# A nanobody against a putative pterin-4-alpha-carbinolamine dehydratase

The surface this nanobody covers runs from the end of a helix, along a loop and onto neighbouring beta strands, mixing charged side chains with nonpolar patches and exposed backbone. It belongs to a putative pterin-4-alpha-carbinolamine dehydratase from Hyphomonadaceae. All structures and binding outcomes here are computational predictions, and none has been measured.

Target sequence: MMQTLTETEIKTLRALKPGWMLSEDGKSVSAKVEFDDFVEAFGFMTRVAFFAHEQDHHPEWSNVYNRVEILLSTHDADGLTERDMKLAKSIDNLLK

Starting nanobody: EVQLVESGGGLVQAGGSLRLSCVASGITIANDDLAWYRQPPGNERDWVATIDKRGTVYADSVKGRFTVSRDNAKNTLYLQMNSLEPEDTATYYCWDWPEWIWGQGTLVTVSS

Residues are numbered sequentially along each chain, without an antibody numbering scheme. The binder's variable loops are CDR1, CDR2 and CDR3. Each mutant is built from, and compared with, the working design, meaning the best one so far.

## CDR3 on the strands

Following Trp97Tyr and Trp100Leu together, the binder is predicted to hold the target far less tightly. In the starting design, Trp97 lies against target Met21, Ser30, Ala31 and Lys32, while Trp100 covers target Lys32, Val33, Arg67 and Glu69. The mutant has no reliable modelled position on the target. Both swaps shrink a broad ring system, but their effects cannot be separated.

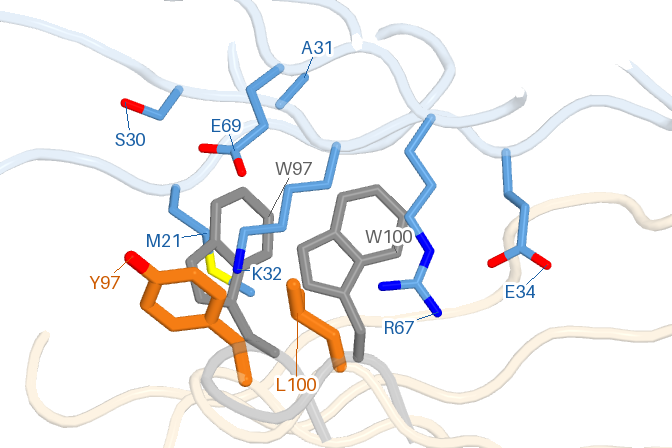
Trp97Tyr and Trp100Leu, laid onto the earlier pose near target Met21, Lys32 and Arg67, with old side chains gray, new ones orange and target residues blue. Only one of the repeated predictions is pictured each time, with dashes for its possible hydrogen bonds; the text goes by what most predictions agree on, which may be fewer bonds.

## CDR2 along the helix and loop

If Val57Ile were made, binding would probably be about the same. The binder's Val57 rests on Arg14 and Ala15 of the target helix, and isoleucine keeps only the Arg14 contact. A slightly larger branched, nonpolar side chain seems tolerated, but without a gain the working design keeps valine.

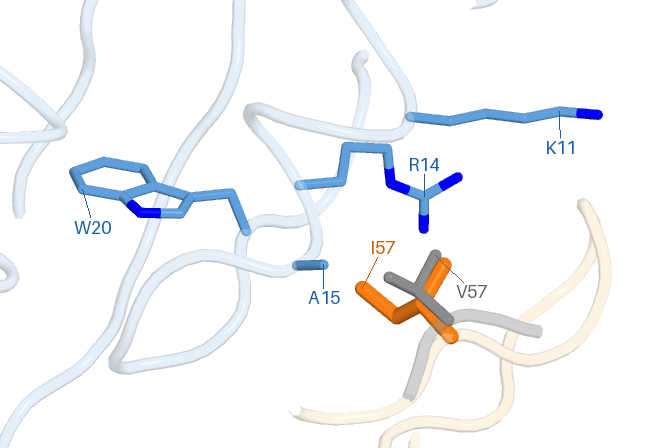
Val57Ile beside target Arg14 and Ala15.

Arg54Tyr brings no real change in predicted binding. The binder's Arg54 leans on target Leu22. Tyrosine preserves that contact and adds hydrogen bonding to the backbone of target Ser23 and Glu24. New hydrogen bonds need not pay off, since polar groups must give up water to form them. Arginine stays.

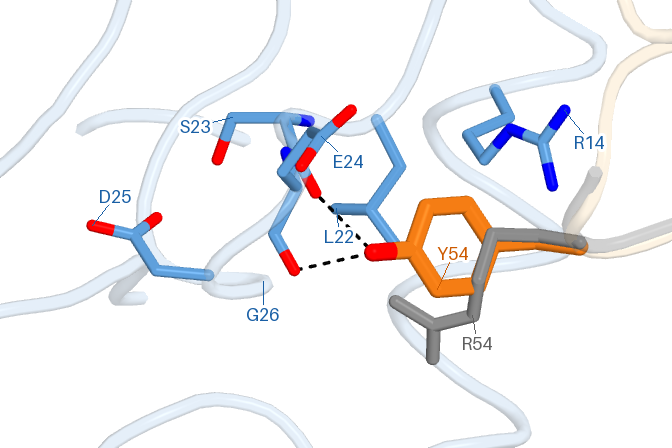
Arg54Tyr near target Leu22, Ser23 and Glu24.

Arg54Leu, at the same CDR2 position, weakens predicted binding. Leucine still meets target Leu22, and the binder's Lys53 settles against target Glu24, so the contacts show no obvious loss. Perhaps this exposed loop prefers a longer or flatter side chain with some polar character.

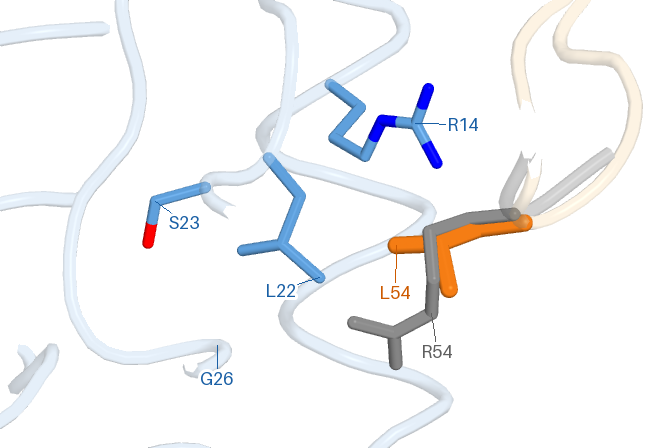
Arg54Leu beside target Leu22 and Ser23.

For the mutant combining Arg54Ile and Val57Trp, expected binding is greatly diminished. The original residues touch target Leu22 and the helix, respectively, whereas the mutant cannot be placed with confidence. Tryptophan may crowd the helix, or isoleucine may suit the loop poorly, as leucine appears to.

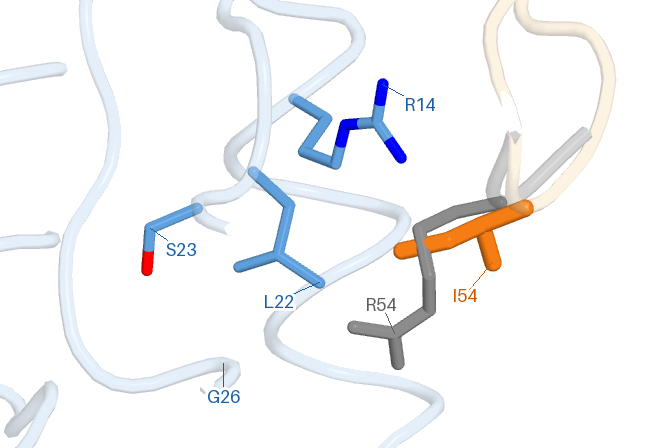
Arg54Ile near target Arg14 and Leu22.

Following Val57Arg, the binder is expected to bind much less tightly. Valine's fit against target Arg14 and Ala15 gives way to an uncertain docking. A plausible cause is that the swap brings a long, positive side chain up to a helix already carrying positive Lys11 and Arg14.

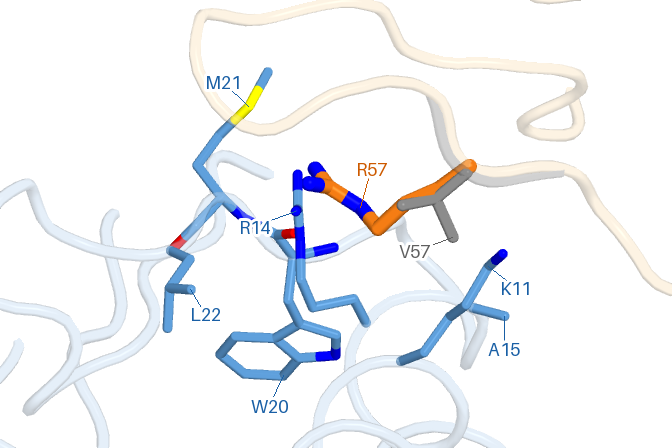
Val57Arg, laid onto the earlier pose near target Lys11, Arg14 and Ala15.

If Val57Gln were made, binding would probably be compromised. Glutamine keeps target Arg14 and reaches target Lys11, but leaves Ala15. Isoleucine also leaves Ala15 with no predicted cost, so the likelier explanation is that this spot prefers a compact, nonpolar side chain to a flexible, polar one.

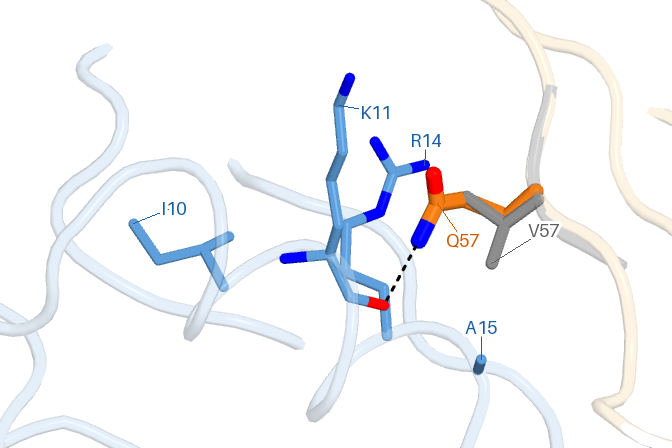
Val57Gln beside target Lys11, Arg14 and Ala15.

Arg54Trp with Trp97Gln gives a better predicted binder. Trp54 spreads across target Leu22 and Glu24. Gln97 gives up target Ser30 and Ala31, yet still touches Met21 and Lys32 and retains the backbone hydrogen bond to Lys32. Elsewhere, binder Trp47 gains a hydrogen bond to the backbone of target Pro18, and binder Lys53 lies against target Glu24. The broad indole ring plausibly suits the loop, though neither swap can be credited alone. Both enter the working design.

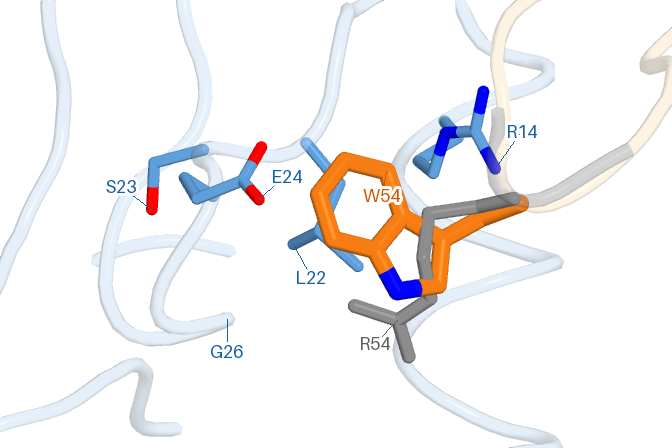
Arg54Trp against target Leu22 and Glu24.

Asp52Phe, also in CDR2, sharply weakens predicted binding. The binder's Asp52 forms a salt bridge with target Arg14, which phenylalanine cannot replace. The ring meets target Gly19 instead, and the whole binder shifts, with its Trp47 losing its hold on target Ala15, Pro18 and Gly19. New contacts, including a salt bridge from binder Arg45 to target Glu34, do not compensate. The original charge pair probably helps set the binder's orientation.

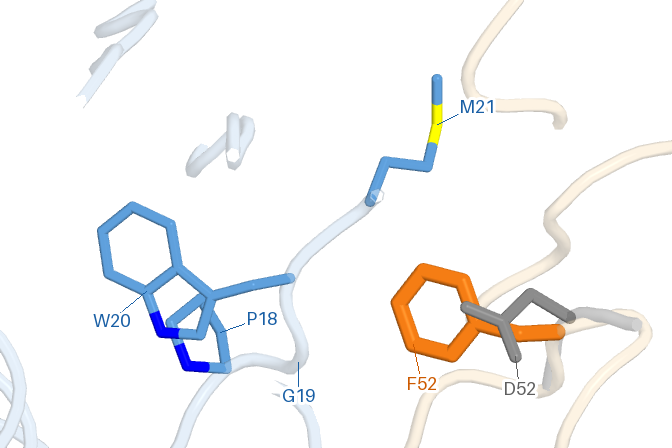
Asp52Phe near target Pro18 and Gly19, with the old binder laid onto the new pose.

In mutant Gly55Ile, computed binding is severely diminished. The binder's Gly55 only grazes target Arg14, while isoleucine presses against it. More contact can be harmful: the added bulk may disturb the arginine that Asp52 pairs with, or the CDR2 turn may need backbone angles that glycine adopts most easily.

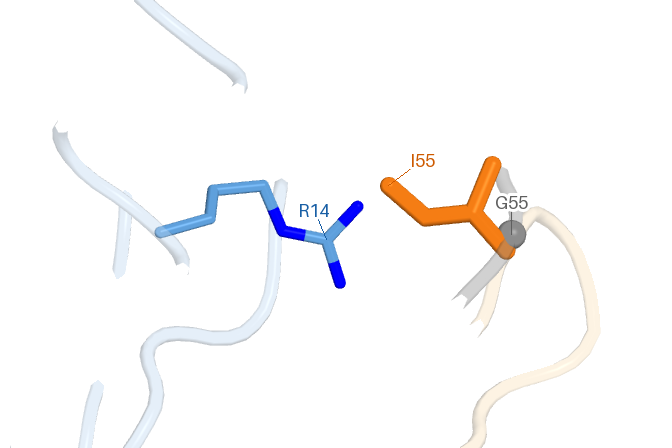
Gly55Ile next to target Arg14.

Following Lys53Asn and Val57Phe, the binder is predicted to bind far more weakly. Its Lys53 normally makes a salt bridge with target Glu24, and its Val57 sits against the helix. No dependable complex emerges for the mutant. Removing the charge and adding a bulky ring could each be responsible.

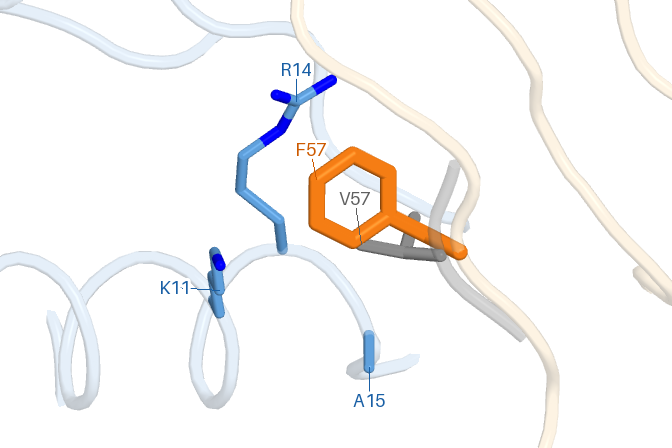
Val57Phe near target Lys11, Arg14 and Ala15.

## CDR1 and its surroundings

If Asp33Gly were made, binding would probably suffer. The binder's Asp33 rests against target Met21, which glycine scarcely reaches. Binder Trp47 also loses its hydrogen bond to the target's Pro18 backbone, although binder Trp100 gains one to target Glu34. Aspartate seems to supply useful packing here despite its charge, and glycine may also loosen the loop.

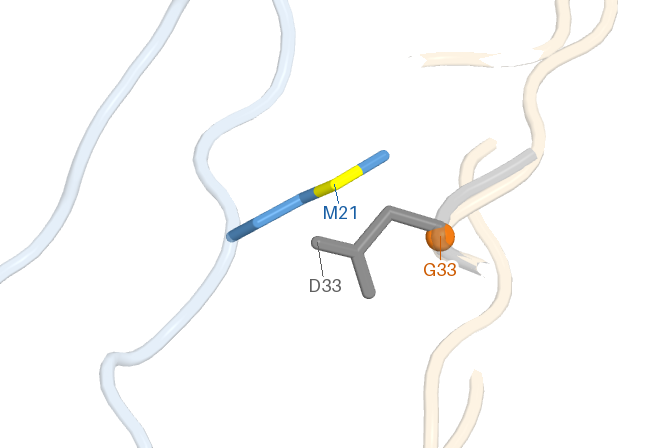
Asp33Gly beside target Met21.

Leu34Ile makes a better predicted binder. Neither leucine nor isoleucine at this binder position keeps steady contact with the target, so the contacts do not explain the gain. The altered branching might adjust the nanobody's internal packing and support its binding loops. Ile34 joins Trp54 and Gln97 in the working design.

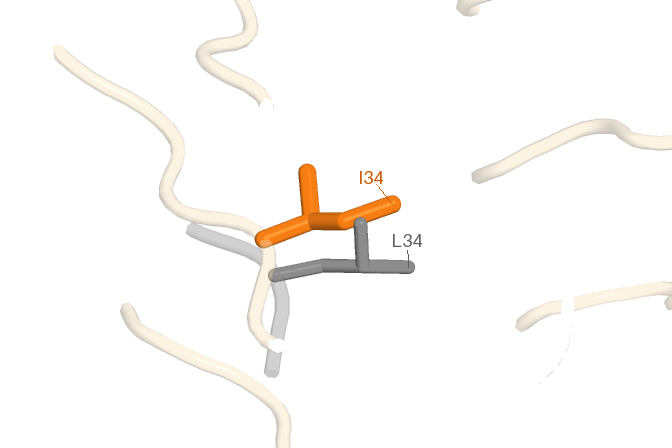
Leu34Ile, with no target residue close enough to be drawn.

## The strand face and the CDR2 edge

Trp100Glu, in CDR3, drastically weakens predicted binding. In the working design, Trp100 spans target Lys32, Glu34, Arg67 and Glu69, but with glutamate the model finds no convincing arrangement. Tryptophan can lie across the hydrocarbon stems of these charged side chains. Glutamate offers much less surface and may be repelled by the target's own glutamates, despite the positive charges nearby.

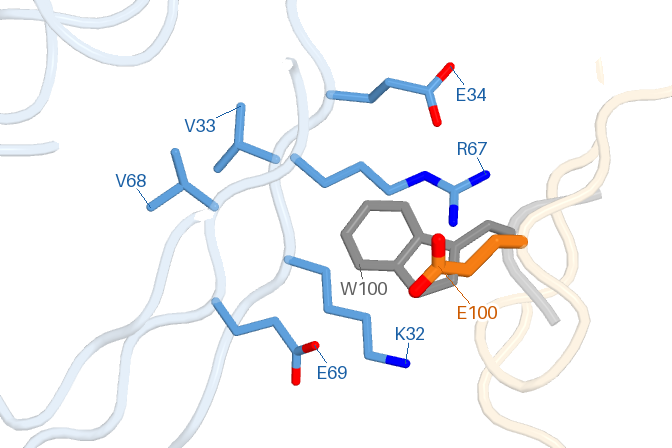
Trp100Glu, laid onto the earlier pose near target Lys32, Glu34, Arg67 and Glu69.

With Gly55Tyr and Gln97Asp together, expected binding is greatly diminished. Beforehand, Gly55 brushes target Arg14 and Gln97 makes a backbone hydrogen bond with target Lys32. Afterwards, the binder's placement is unresolved. The result with Gly55Ile makes tyrosine a suspect, but aspartate's shorter, charged side chain may contribute too.

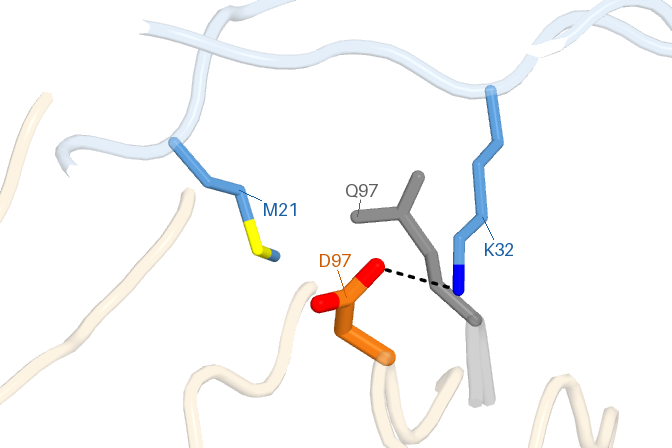
Gln97Asp near target Met21 and Lys32.

Following Lys53Arg and Gly55Tyr, the binder is expected to hold the target much less tightly. Arginine could in principle preserve lysine's salt bridge to target Glu24, but no trustworthy pose is available to check. Every mutant replacing binder Gly55 fares badly, which suggests tyrosine as the cause while leaving arginine's own effect unknown.

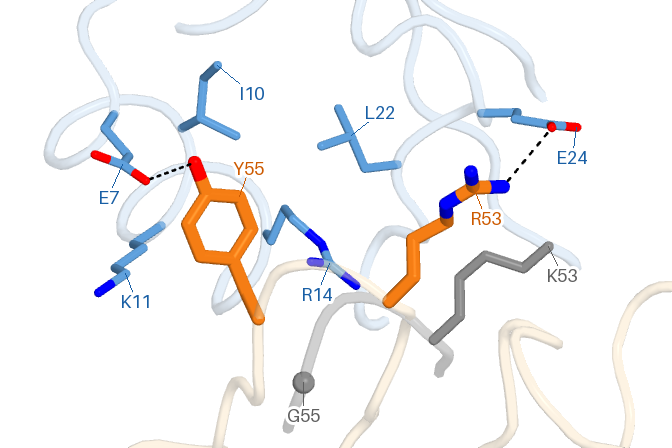
Lys53Arg and Gly55Tyr near target Arg14, Leu22 and Glu24.

If Trp54Tyr and Trp100Tyr were made together, binding would probably be badly compromised. Tyr54 still touches target Leu22, but loses tryptophan's hydrogen bond to that residue's backbone and its contact with target Glu24. Tyr100 keeps target Lys32 and Arg67 and hydrogen-bonds to Glu69, while losing contact with Glu34. Smaller rings appear to cover these surfaces less well, though the loss cannot be assigned to either site.

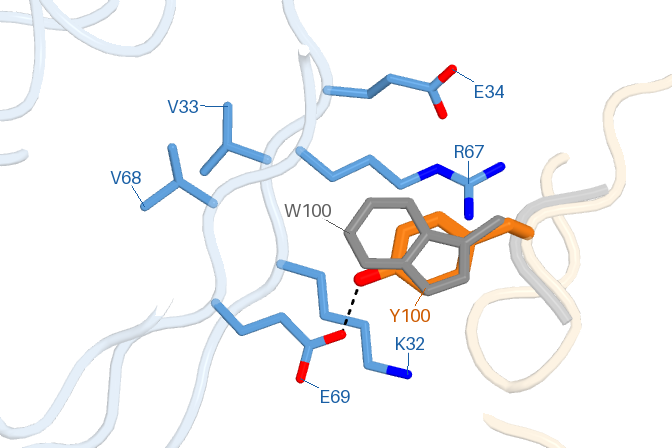
Trp100Tyr among target Lys32, Glu34, Arg67 and Glu69.

Trp95Tyr yields a worse predicted binder. The binder's Trp95 lies against target Lys32, whereas tyrosine makes only glancing contact. The larger ring is probably needed to reach the lysine's long side chain, so tryptophan stays.

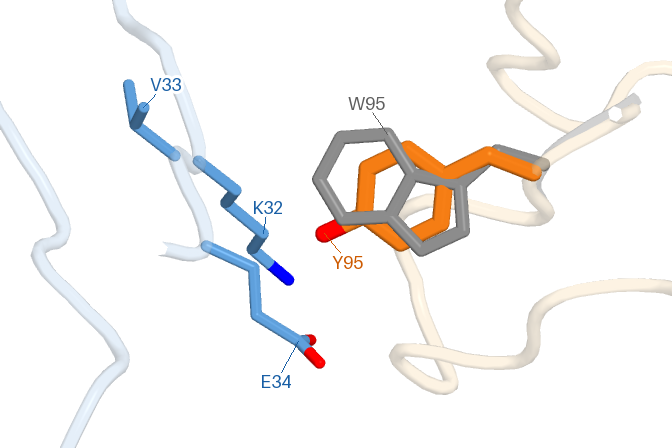
Trp95Tyr beside target Lys32.

Tyr58Leu in CDR2, combined with Trp100Met in CDR3, greatly weakens predicted binding. Tyr58 only skims target Ala15, while Trp100 covers the charged strand patch, and the mutant has no well-defined place on the target. Losing the indole fits the other results at position 100, but Tyr58 might also matter to the nanobody's structure.

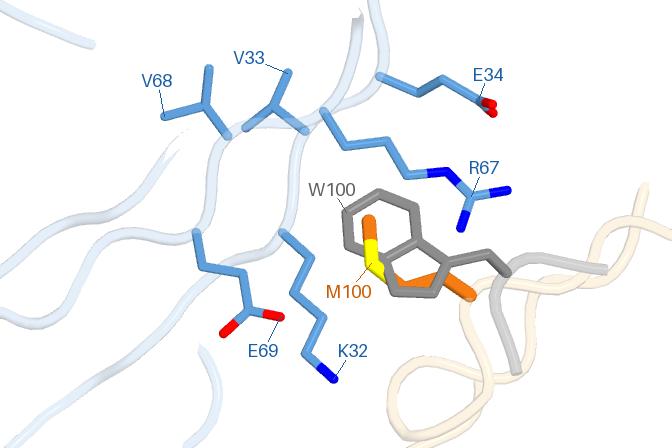
Trp100Met near target Lys32, Glu34, Arg67 and Glu69.

## The interface as a whole

The best design carries Leu34Ile, Arg54Trp and Trp97Gln. It is predicted to bind far better than the starting nanobody, and its interface is modelled with confidence.

Final nanobody: EVQLVESGGGLVQAGGSLRLSCVASGITIANDDIAWYRQPPGNERDWVATIDKWGTVYADSVKGRFTVSRDNAKNTLYLQMNSLEPEDTATYYCWDQPEWIWGQGTLVTVSS

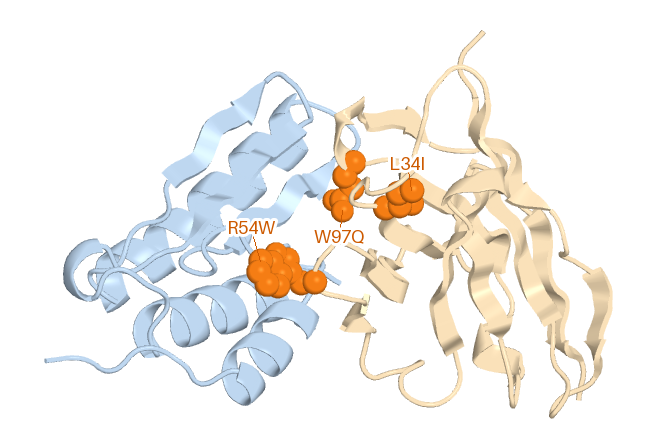
The whole final complex, with the target pale blue, the binder pale orange and side chains that differ from the start shown as orange spheres.

On the strands, the predictions favor broad aromatic side chains: binder Trp100 across target Lys32, Glu34, Arg67 and Glu69, and binder Trp95 against Lys32. Binder Gln97 keeps a backbone hydrogen bond to target Lys32, so that position can do without a ring, at least alongside Trp54.

Along the helix and loop, they favor a negative Asp52 facing target Arg14, a compact valine or isoleucine at binder position 57, and glycine at 55. Binder Asp33 supplies packing against target Met21, and Ile34 seems to help indirectly. The best design also pairs its Lys53 with target Glu24 and lays its Trp54 over Leu22 and Glu24, though neither choice is tested alone. Its framework contributes too, through residues never swapped here: Trp47 around target Pro18 and Trp102 at target Glu34.

The changes to avoid, according to these predictions, are breaking the salt bridge to target Arg14, adding bulk at binder position 55, placing long polar or positive side chains at 57, and shrinking the tryptophans at 95 and 100.